# Mutating a nanobody against a DUF7673 domain-containing protein

The target was a DUF7673 domain-containing protein from Pseudomonadota.

Target sequence: MQMTPRQSAAYRYLLNHALVHLTDTARAAGAILLNSYNDELPNTEFKIGRFRHFDSINRANVLTYLDWLGSAPGLYPPSSDMDKLKRAWMERGWF

Starting nanobody, numbered sequentially along the chain: QVQLVESGGGLVQAGDSLRLSCAASGRTDSILEMGWFRQAPGKERERVASIAIANGATDYADSVKGRFTISRDNAKRTLYLQMNTLKPEDTAVYYCAAVVVSYHLYWGQGTQVTVSS

Predicted starting complex, target first:
């Protein structure tokens, strides 16, 4: 199933947040996206207890993204976006 | 297209303060977020503090909360780190970093901070 407009907006918010910000929350958003794309990527494990540290906007967008992930088996985030995020993580030393 | 130059490092005693500066030049209008990282010998580089350019939102590593303050002078295109109540465990090379609109990360050369007991 393709993303709904709301799911697409949530995905783009998380991606932009992860690409732009150097915060622990941005790292967590990036980890969720990268792990959902390829769970063999190093240091992308998301401990569920860290969910408590999201602000209300990121929390809502993560929940919306995870709903898509669980309802769309076999579909993945665009590889071009994940390549940008992998490069950002490599440059930040987060792998 | 962004250059970052740190200054203000030095040798101080525990309990002292230091103020680091990072002068940004080049395509500074492309900067989305800036931050300070540090790397102690034999350790991984770690985030210390960050500031978003659009809204000034700041964030700190737990190890420095209440002691360090990040700020930016937009007119001078300078990033600051005020480090109070310094401890020997703060000894590291401190790096300025900037994320630009292409999502590339630029680093400065670093400035050494050494805190003796």
């Amino acid at each position: 199933m393709q993303m709904t407009p709301r799911q697409s907006a949530a995905y783009r918010y998380l991606l932009n947040h992860a690409l732009v910000h150097l915060t622990d929350t941005a790292r967590a958003a990036g980890a969720i996206l990268l792990n959902s794309y390829n769970d063999e990527l190093p240091n992308t494990e998301f401990k569920i207890g860290r969910f408590r540290h999201f602000d209300s906007i990121n929390r809502a967008n993560v929940l919306t993204y995870l709903d898509w992930l669980g309802s769309a088996p076999g579909l993945y985030p665009p590889s071009s976006d994940m390549d940008k995020l992998k490069r950002a993580w490599m440059e930040r030393g987060w792998f | 297209q962004v250059q970052l130059v740190e200054s203000g490092g030095g040798l101080v005693q525990a309990g002292d303060s230091l103020r680091l500066s990072c002068a940004a030049s080049g395509r500074t209008d492309s900067i989305l977020e800036m931050g300070w990282f540090r790397q102690a010998p034999g350790k991984e580089r770690e985030r210390v503090a960050s500031i978003a350019i659009a809204n000034g939102a700041t964030d700190y590593a737990d190890s420095v909360k209440g002691r360090f303050t990040i700020s930016r002078d937009n007119a001078k295109r300078t990033l600051y780190l005020q480090m109070n109540t310094l401890k020997p465990e703060d000894t590291a090379v401190y790096y300025c970093a900037a994320v630009v609109v292409s999502y590339h990360l630029y680093w400065g050369q670093g400035t050494q901070v050494t805190v003796s007991s």

All structures and changes in binding described here were predicted computationally, and none was measured.

## CDR3 and the neighbouring loops

The first variant combined Leu32Asp in CDR1 with Tyr103Leu in CDR3, and it came out far behind the starting design in the prediction. Binder Leu32 had rested against target Val20, and Tyr103 against target Leu19 and Val20. The variant could not be docked reliably. A carboxylate and a smaller side chain may both have covered this hydrophobic patch poorly. The starting design remained the reference, the design on which each new variant was built.

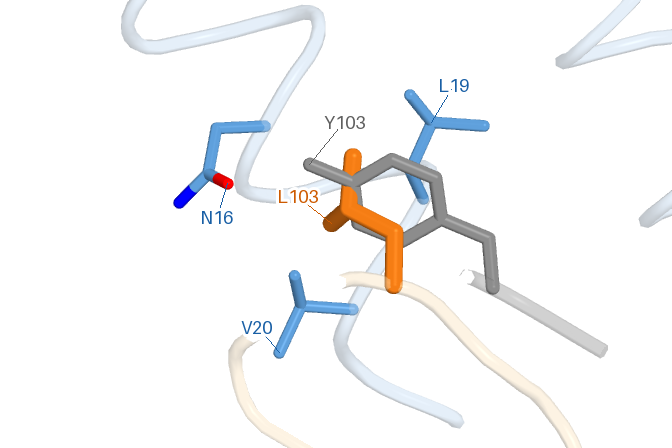
Tyr103Leu near target Leu19 and Val20, with the old side chain gray, the new one orange and target residues blue. Each close-up shows one of several predicted models, with close polar atoms joined by dashes; the discussion ignores those that don't recur across predictions.

With His104Arg and Leu105Ile, both in CDR3, predicted affinity rose sharply. Binder His104 had hydrogen-bonded to target Arg87 and Glu91. Arginine formed a salt bridge with Glu91, although it also lay against the like-charged Arg87. Ile105 kept the leucine's contact with target Glu91 and Arg92 but lacked its backbone hydrogen bond to Glu91. Either the salt bridge or a better fit of the branched isoleucine could have contributed. This variant became the reference.

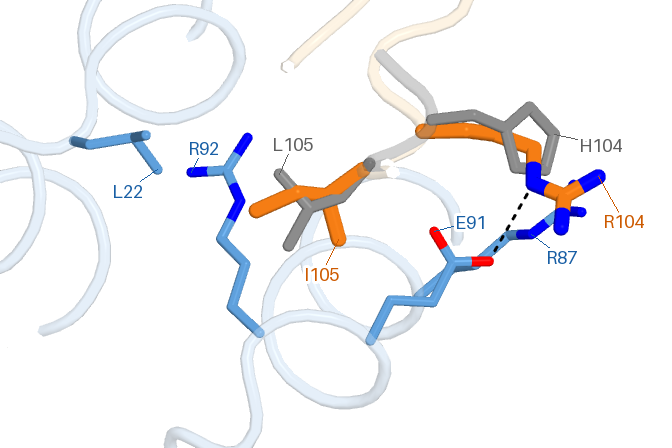
Leu105Ile and His104Arg with target Leu22, Arg87, Glu91 and Arg92.

Ala52Gln in CDR2, paired with Val99Tyr in CDR3, lowered predicted affinity greatly. Binder Ala52 had only grazed target His21, whereas Val99 sat against target Val20 and Leu22. No dependable complex emerged, possibly because tyrosine was too bulky for the valine's place. Neither mutation was kept.

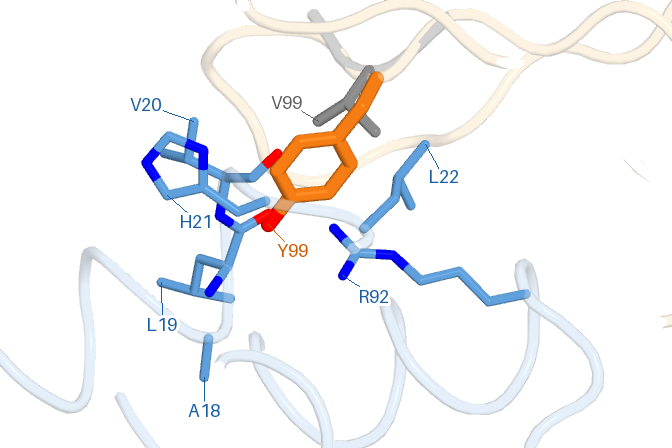
Val99Tyr, overlaid on the reference pose, near target Val20, His21 and Leu22.

The CDR3 pair Tyr103Ile and Arg104Glu came out far behind and was discarded. Its binding mode was uncertain, but isoleucine offered less surface to target Leu19 and Val20 than the tyrosine ring had. Glutamate would also have faced target Glu91 with a like charge, which might have outweighed any attraction to target Arg87.

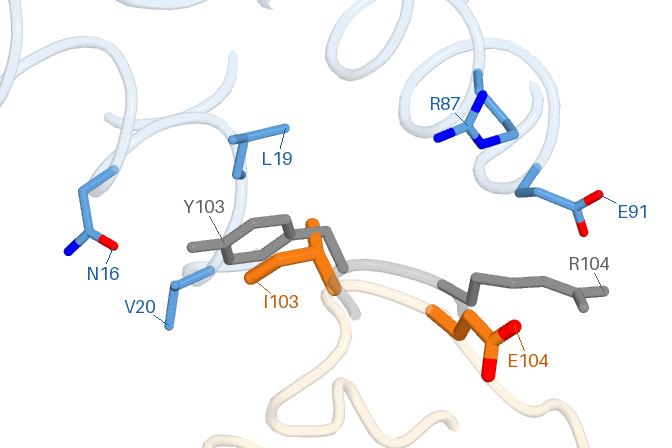
Tyr103Ile and Arg104Glu with target Leu19, Val20, Arg87 and Glu91.

Gly35Asn in CDR1 was then combined with Tyr103Leu, and predicted affinity fell steeply. Binder Gly35 had lain at the fringe of target Leu22, where an added side chain might not fit. The model could not place this variant convincingly, and the cost of the asparagine could not be separated from that of losing the ring at 103. The reference stood.

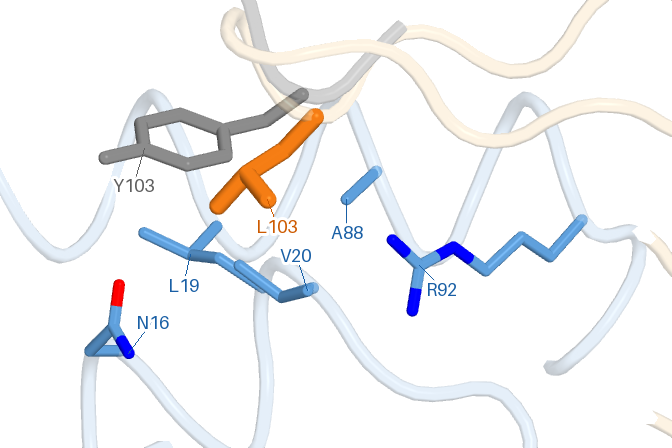
Tyr103Leu, overlaid on the reference pose, near target Asn16, Leu19 and Val20.

## Facing the target's His21 loop

Glu33Phe in CDR1 together with Val99Trp left the design far behind in the prediction. Binder Glu33 had touched target His21 and Leu22, hydrogen-bonding to the former and to the backbone of the latter. Phenylalanine's side chain could make neither bond, and tryptophan added bulk beside the same leucine. Crowding plausibly accounted for the lack of a settled pose, and the variant was dropped.

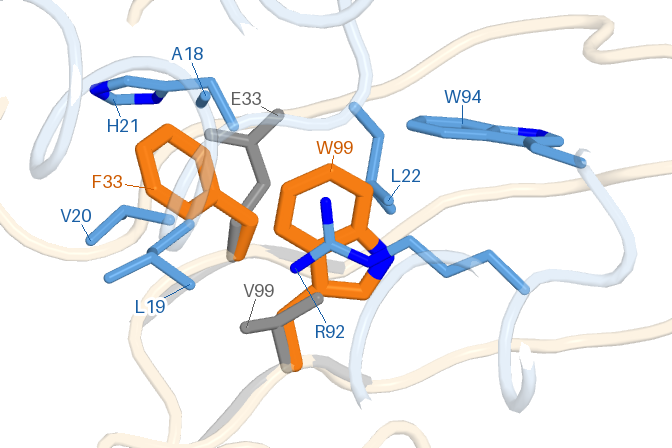
Val99Trp and Glu33Phe, overlaid on the reference pose, around target Val20, His21 and Leu22.

A large fall in predicted affinity followed Glu33Asn, Arg104Pro and Ile105Phe. The triple mutant had no trustworthy docking and was not retained. It shortened the side chain that had reached target His21, removed the salt bridge to target Glu91 and put a ring where isoleucine had met target Glu91 and Arg92. Proline may also have distorted CDR3.

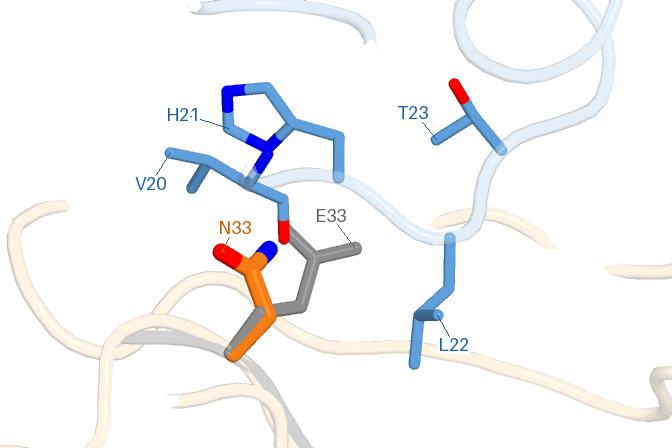
Glu33Asn, overlaid on the reference pose, near target His21 and Leu22.

Ala52Phe, made alone, came out far behind. The alanine's marginal contact with target His21 gave way to a complex that could not be modelled with confidence. In this reference the larger side chain was apparently not accommodated, and alanine stayed.

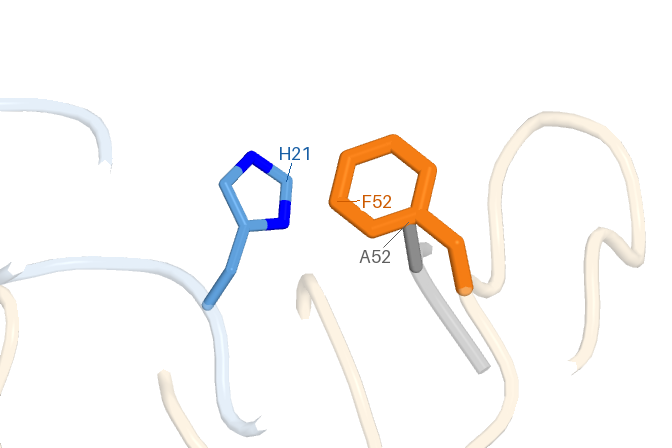
Ala52Phe beside target His21.

Predicted affinity also dropped greatly with the single mutation Glu33His, which was set aside. Histidine reproduced the glutamate's contacts, including the hydrogen bonds to target His21 and the Leu22 backbone. Binder Ser50 gained contact with Leu22 and a hydrogen bond to its backbone, while framework Arg47 no longer lay against that leucine. These modest shifts did not explain so large a loss.

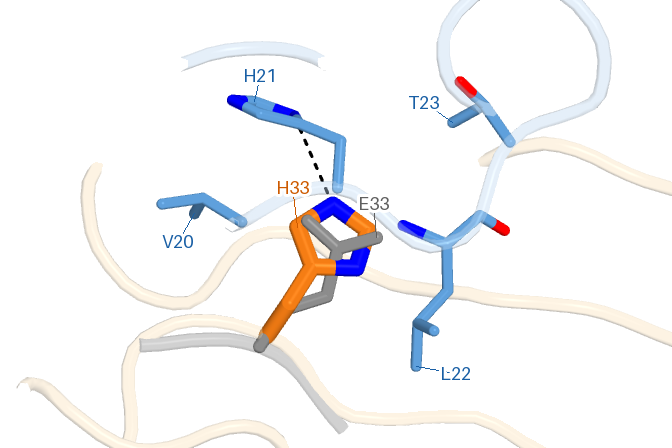
Glu33His with target Val20, His21, Leu22 and Thr23.

## CDR3 at the target's helices, and the flanking CDR residues

The variant carrying Tyr103Asn and Ile105Thr came out behind the reference and was not adopted. Binder Asn103 still touched target Leu19 but had lost Val20. Thr105 hydrogen-bonded to target Arg92 and, through its backbone, to target Glu91, but no longer nestled against Glu91. The new polar bonds seemingly did not repay the lost hydrophobic coverage.

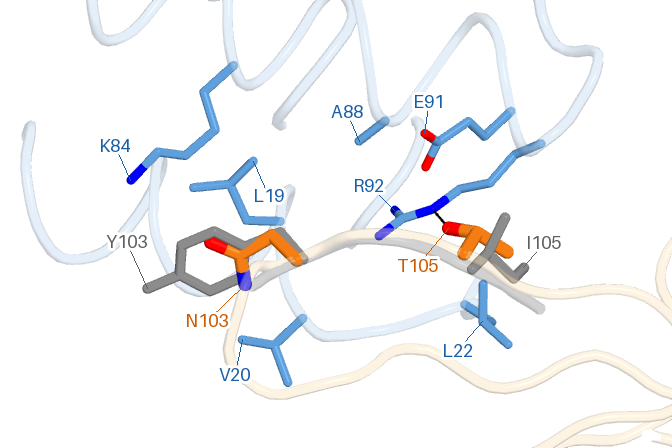
Tyr103Asn and Ile105Thr with target Leu19, Val20, Glu91 and Arg92.

Asp59His in CDR2 and Ile105His together brought predicted affinity down sharply. Binder Asp59 had leaned on target Thr23, and Ile105 on target Glu91 and Arg92. A flat, polar imidazole may have fitted either site poorly, but without a credible complex this remained conjecture. The reference was unchanged.

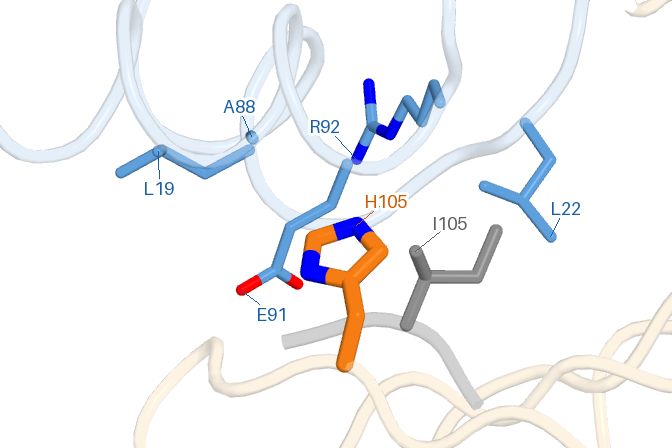
Ile105His near target Leu22, Glu91 and Arg92.

Ser50Thr in CDR2, made with Ile105Ala, ended far behind in the prediction. Binder Ser50 had only brushed target Leu22 and Thr23, and threonine added a methyl group there. Alanine removed most of the side chain that had met target Glu91 and Arg92. The docking became uncertain, and both mutations were abandoned.

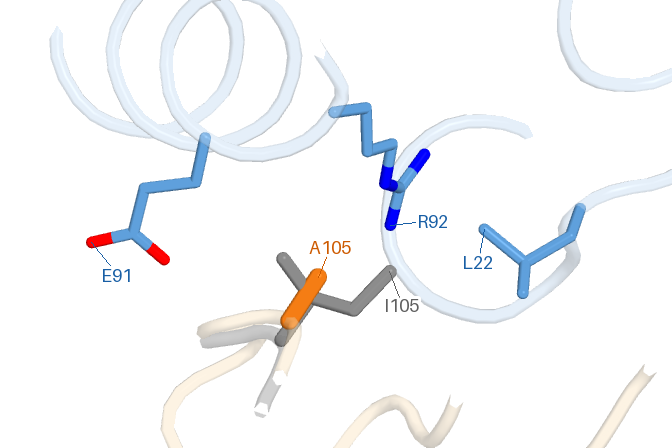
Ile105Ala near target Leu22, Glu91 and Arg92.

For Glu33Thr, Ser102Asn and Arg104His, predicted affinity fell a long way. Binder Ser102, in CDR3, had made no persistent contact with the target, and histidine at 104 had been compatible with the starting complex. Suspicion therefore fell on the shorter, branched threonine facing target His21, although no reliable structure supported this. None of the three was carried forward.

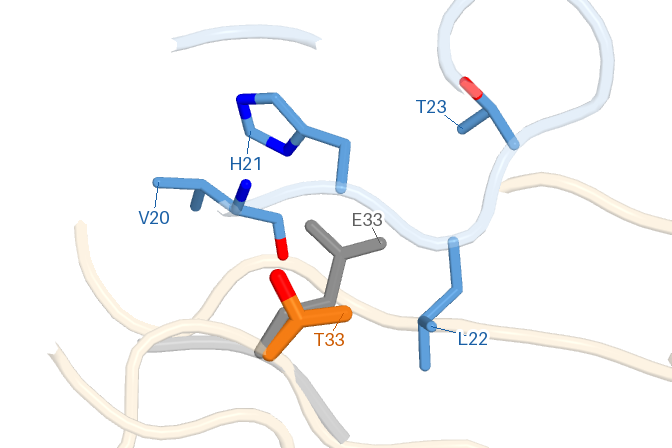
Glu33Thr, overlaid on the reference pose, near target His21 and Leu22.

Ile105Val on its own came out far behind, so isoleucine was retained. Removing a single carbon from the side chain against target Glu91 and Arg92 left no well-defined binding mode. This suggested that length mattered, although the similarly sized threonine had kept a pose, perhaps helped by its hydrogen bond to Arg92.

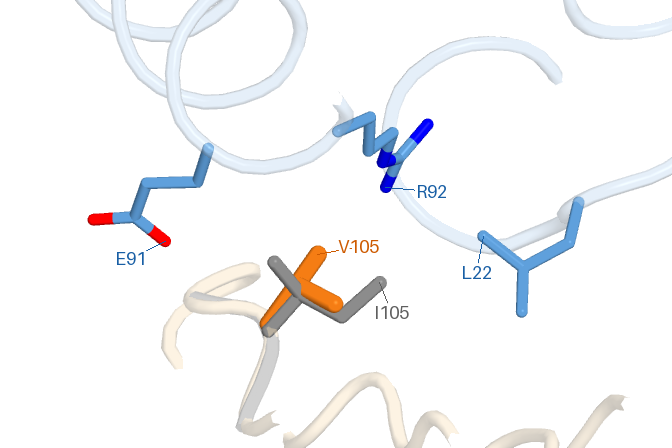
Ile105Val near target Leu22, Glu91 and Arg92.

Introducing Ser50Arg, Val99Glu and Tyr103Lys caused a large drop in predicted affinity. All three put charges where uncharged binder residues had adjoined target Leu19, Val20 or Leu22. Burying charges against nonpolar side chains is costly, which may be why no stable docking was found. The variant was discarded.

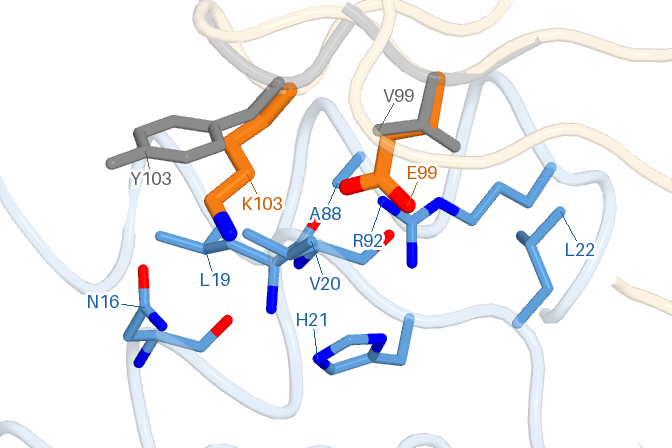
Tyr103Lys and Val99Glu, overlaid on the reference pose, near target Leu19, Val20 and Leu22.

## CDR1, CDR2 and position 104

The combination of Ala52Phe and Ala54Pro in CDR2 with Arg104His came out ahead in the prediction and became the reference. Binder Phe52 now lay against target Val20 and His21, while position 54 still made no lasting contact. His104 exchanged the salt bridge for hydrogen bonds to target Arg87 and Glu91, removing the close approach of like charges, and binder Ile105 gained contact with target Leu22. Because Ala52Phe alone had fared badly, its accommodation apparently depended on its companions, perhaps on proline shaping CDR2.

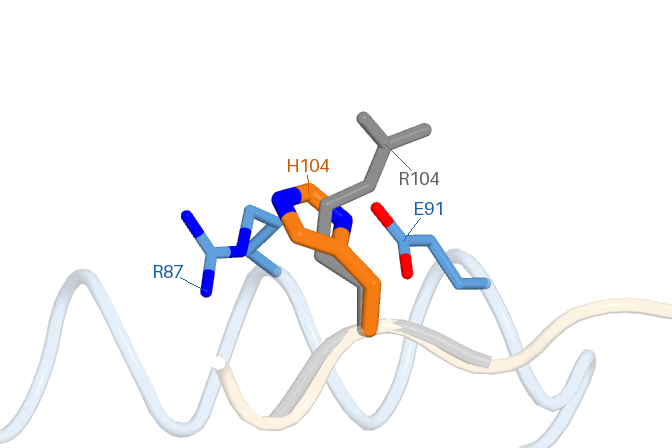
Arg104His between target Arg87 and Glu91.

Gly35Gln alone sent predicted affinity far down and was rejected. The glycine's faint contact with target Leu22 was replaced by an unresolved binding mode. As with asparagine earlier, there was probably too little room for a side chain.

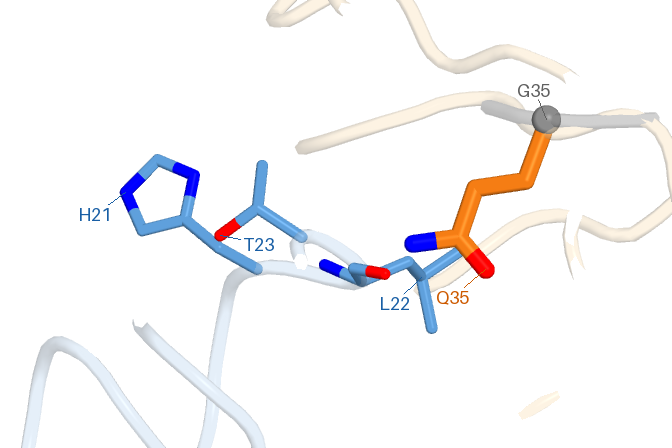
Gly35Gln, overlaid on the reference pose, near target His21, Leu22 and Thr23.

With Glu33Ser, predicted affinity rose, and the variant became the reference. Serine gave up the hydrogen bonds to target His21 and the Leu22 backbone, bonding instead to the backbone of target Val20 while still touching Leu22. Binder Ser50 took up contact with Leu22 and a bond to its backbone. Binder Arg47 and Ile105 no longer rested on Leu22, nor Val99 on Val20. Ser50 had shifted similarly with Glu33His, so that change alone could not explain the gain. A small, unbranched hydroxyl side chain may simply have suited this spot better.

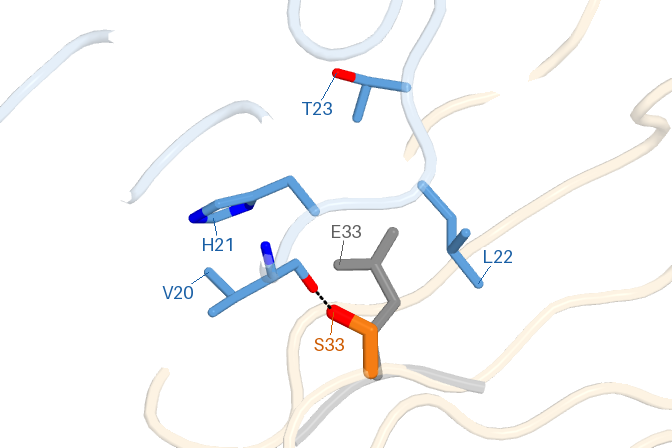
Glu33Ser with target Val20, His21, Leu22 and Thr23.

Met34Tyr in CDR1, with Ser50Thr and His104Trp, came out far behind and was not kept. Binder Met34 had been peripheral to target Leu22, but Ser50 now bonded to its backbone, and His104 fitted against target Arg87 and Glu91. Enlarging all three may have crowded the interface or the nanobody itself, and no convincing complex was obtained.

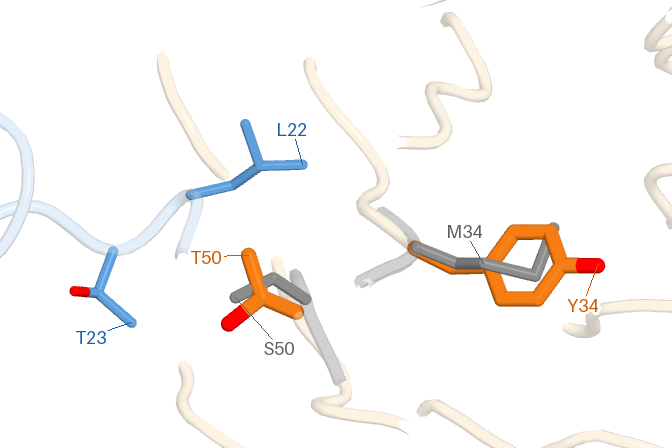
Ser50Thr and Met34Tyr near target Leu22 and Thr23.

## The interface as a whole

The best design was the Glu33Ser variant, far ahead of the starting nanobody in predicted affinity and with a confidently modelled interface. It carried Glu33Ser, Ala52Phe, Ala54Pro and Leu105Ile, and position 104 had returned to histidine.

Its sequence was: QVQLVESGGGLVQAGDSLRLSCAASGRTDSILSMGWFRQAPGKERERVASIFIPNGATDYADSVKGRFTISRDNAKRTLYLQMNTLKPEDTAVYYCAAVVVSYHIYWGQGTQVTVSS

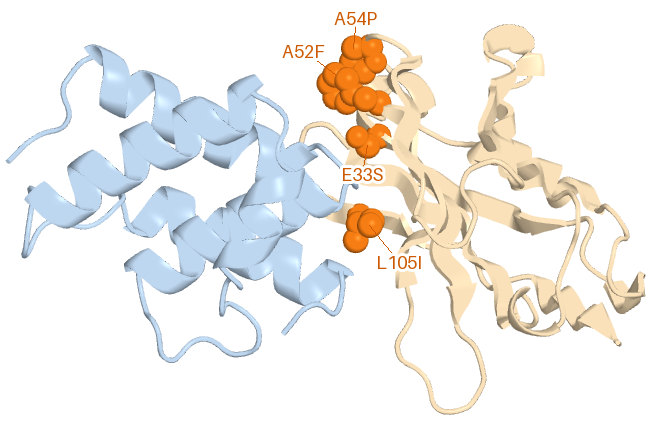
The whole final complex, with the target pale blue, the binder pale orange and side chains differing from the start as orange spheres.

The predictions favored a binder that covered the target's stretch from Leu19 to Asp24 with closely fitting side chains. Binder Leu32 and the ring of Tyr103 covered target Val20, with Tyr103 also reaching Leu19. Framework Phe37 and the compact Val99 met target Leu22. Small hydroxyl residues at binder positions 33 and 50 bonded to the target backbone, while binder Arg47 paired with target Asp24 and Asp59 touched target Thr23. Phenylalanine at 52, against target His21, was favored only in the company of Pro54 and His104.

At target Arg87, Glu91 and Arg92, the predictions favored a residue at binder position 104 able to bond with Glu91, either histidine or arginine, followed by isoleucine at 105. The backbone of binder Ser102 and framework Trp107 added hydrogen bonds there.

The clearest things to avoid, from single mutations, were glutamine in place of Gly35, histidine at 33 and shortening Ile105 to valine. Bulk at 99, loss of the ring at 103 and new charges against the hydrophobic patch were also disfavored, although that evidence came only from combined mutations.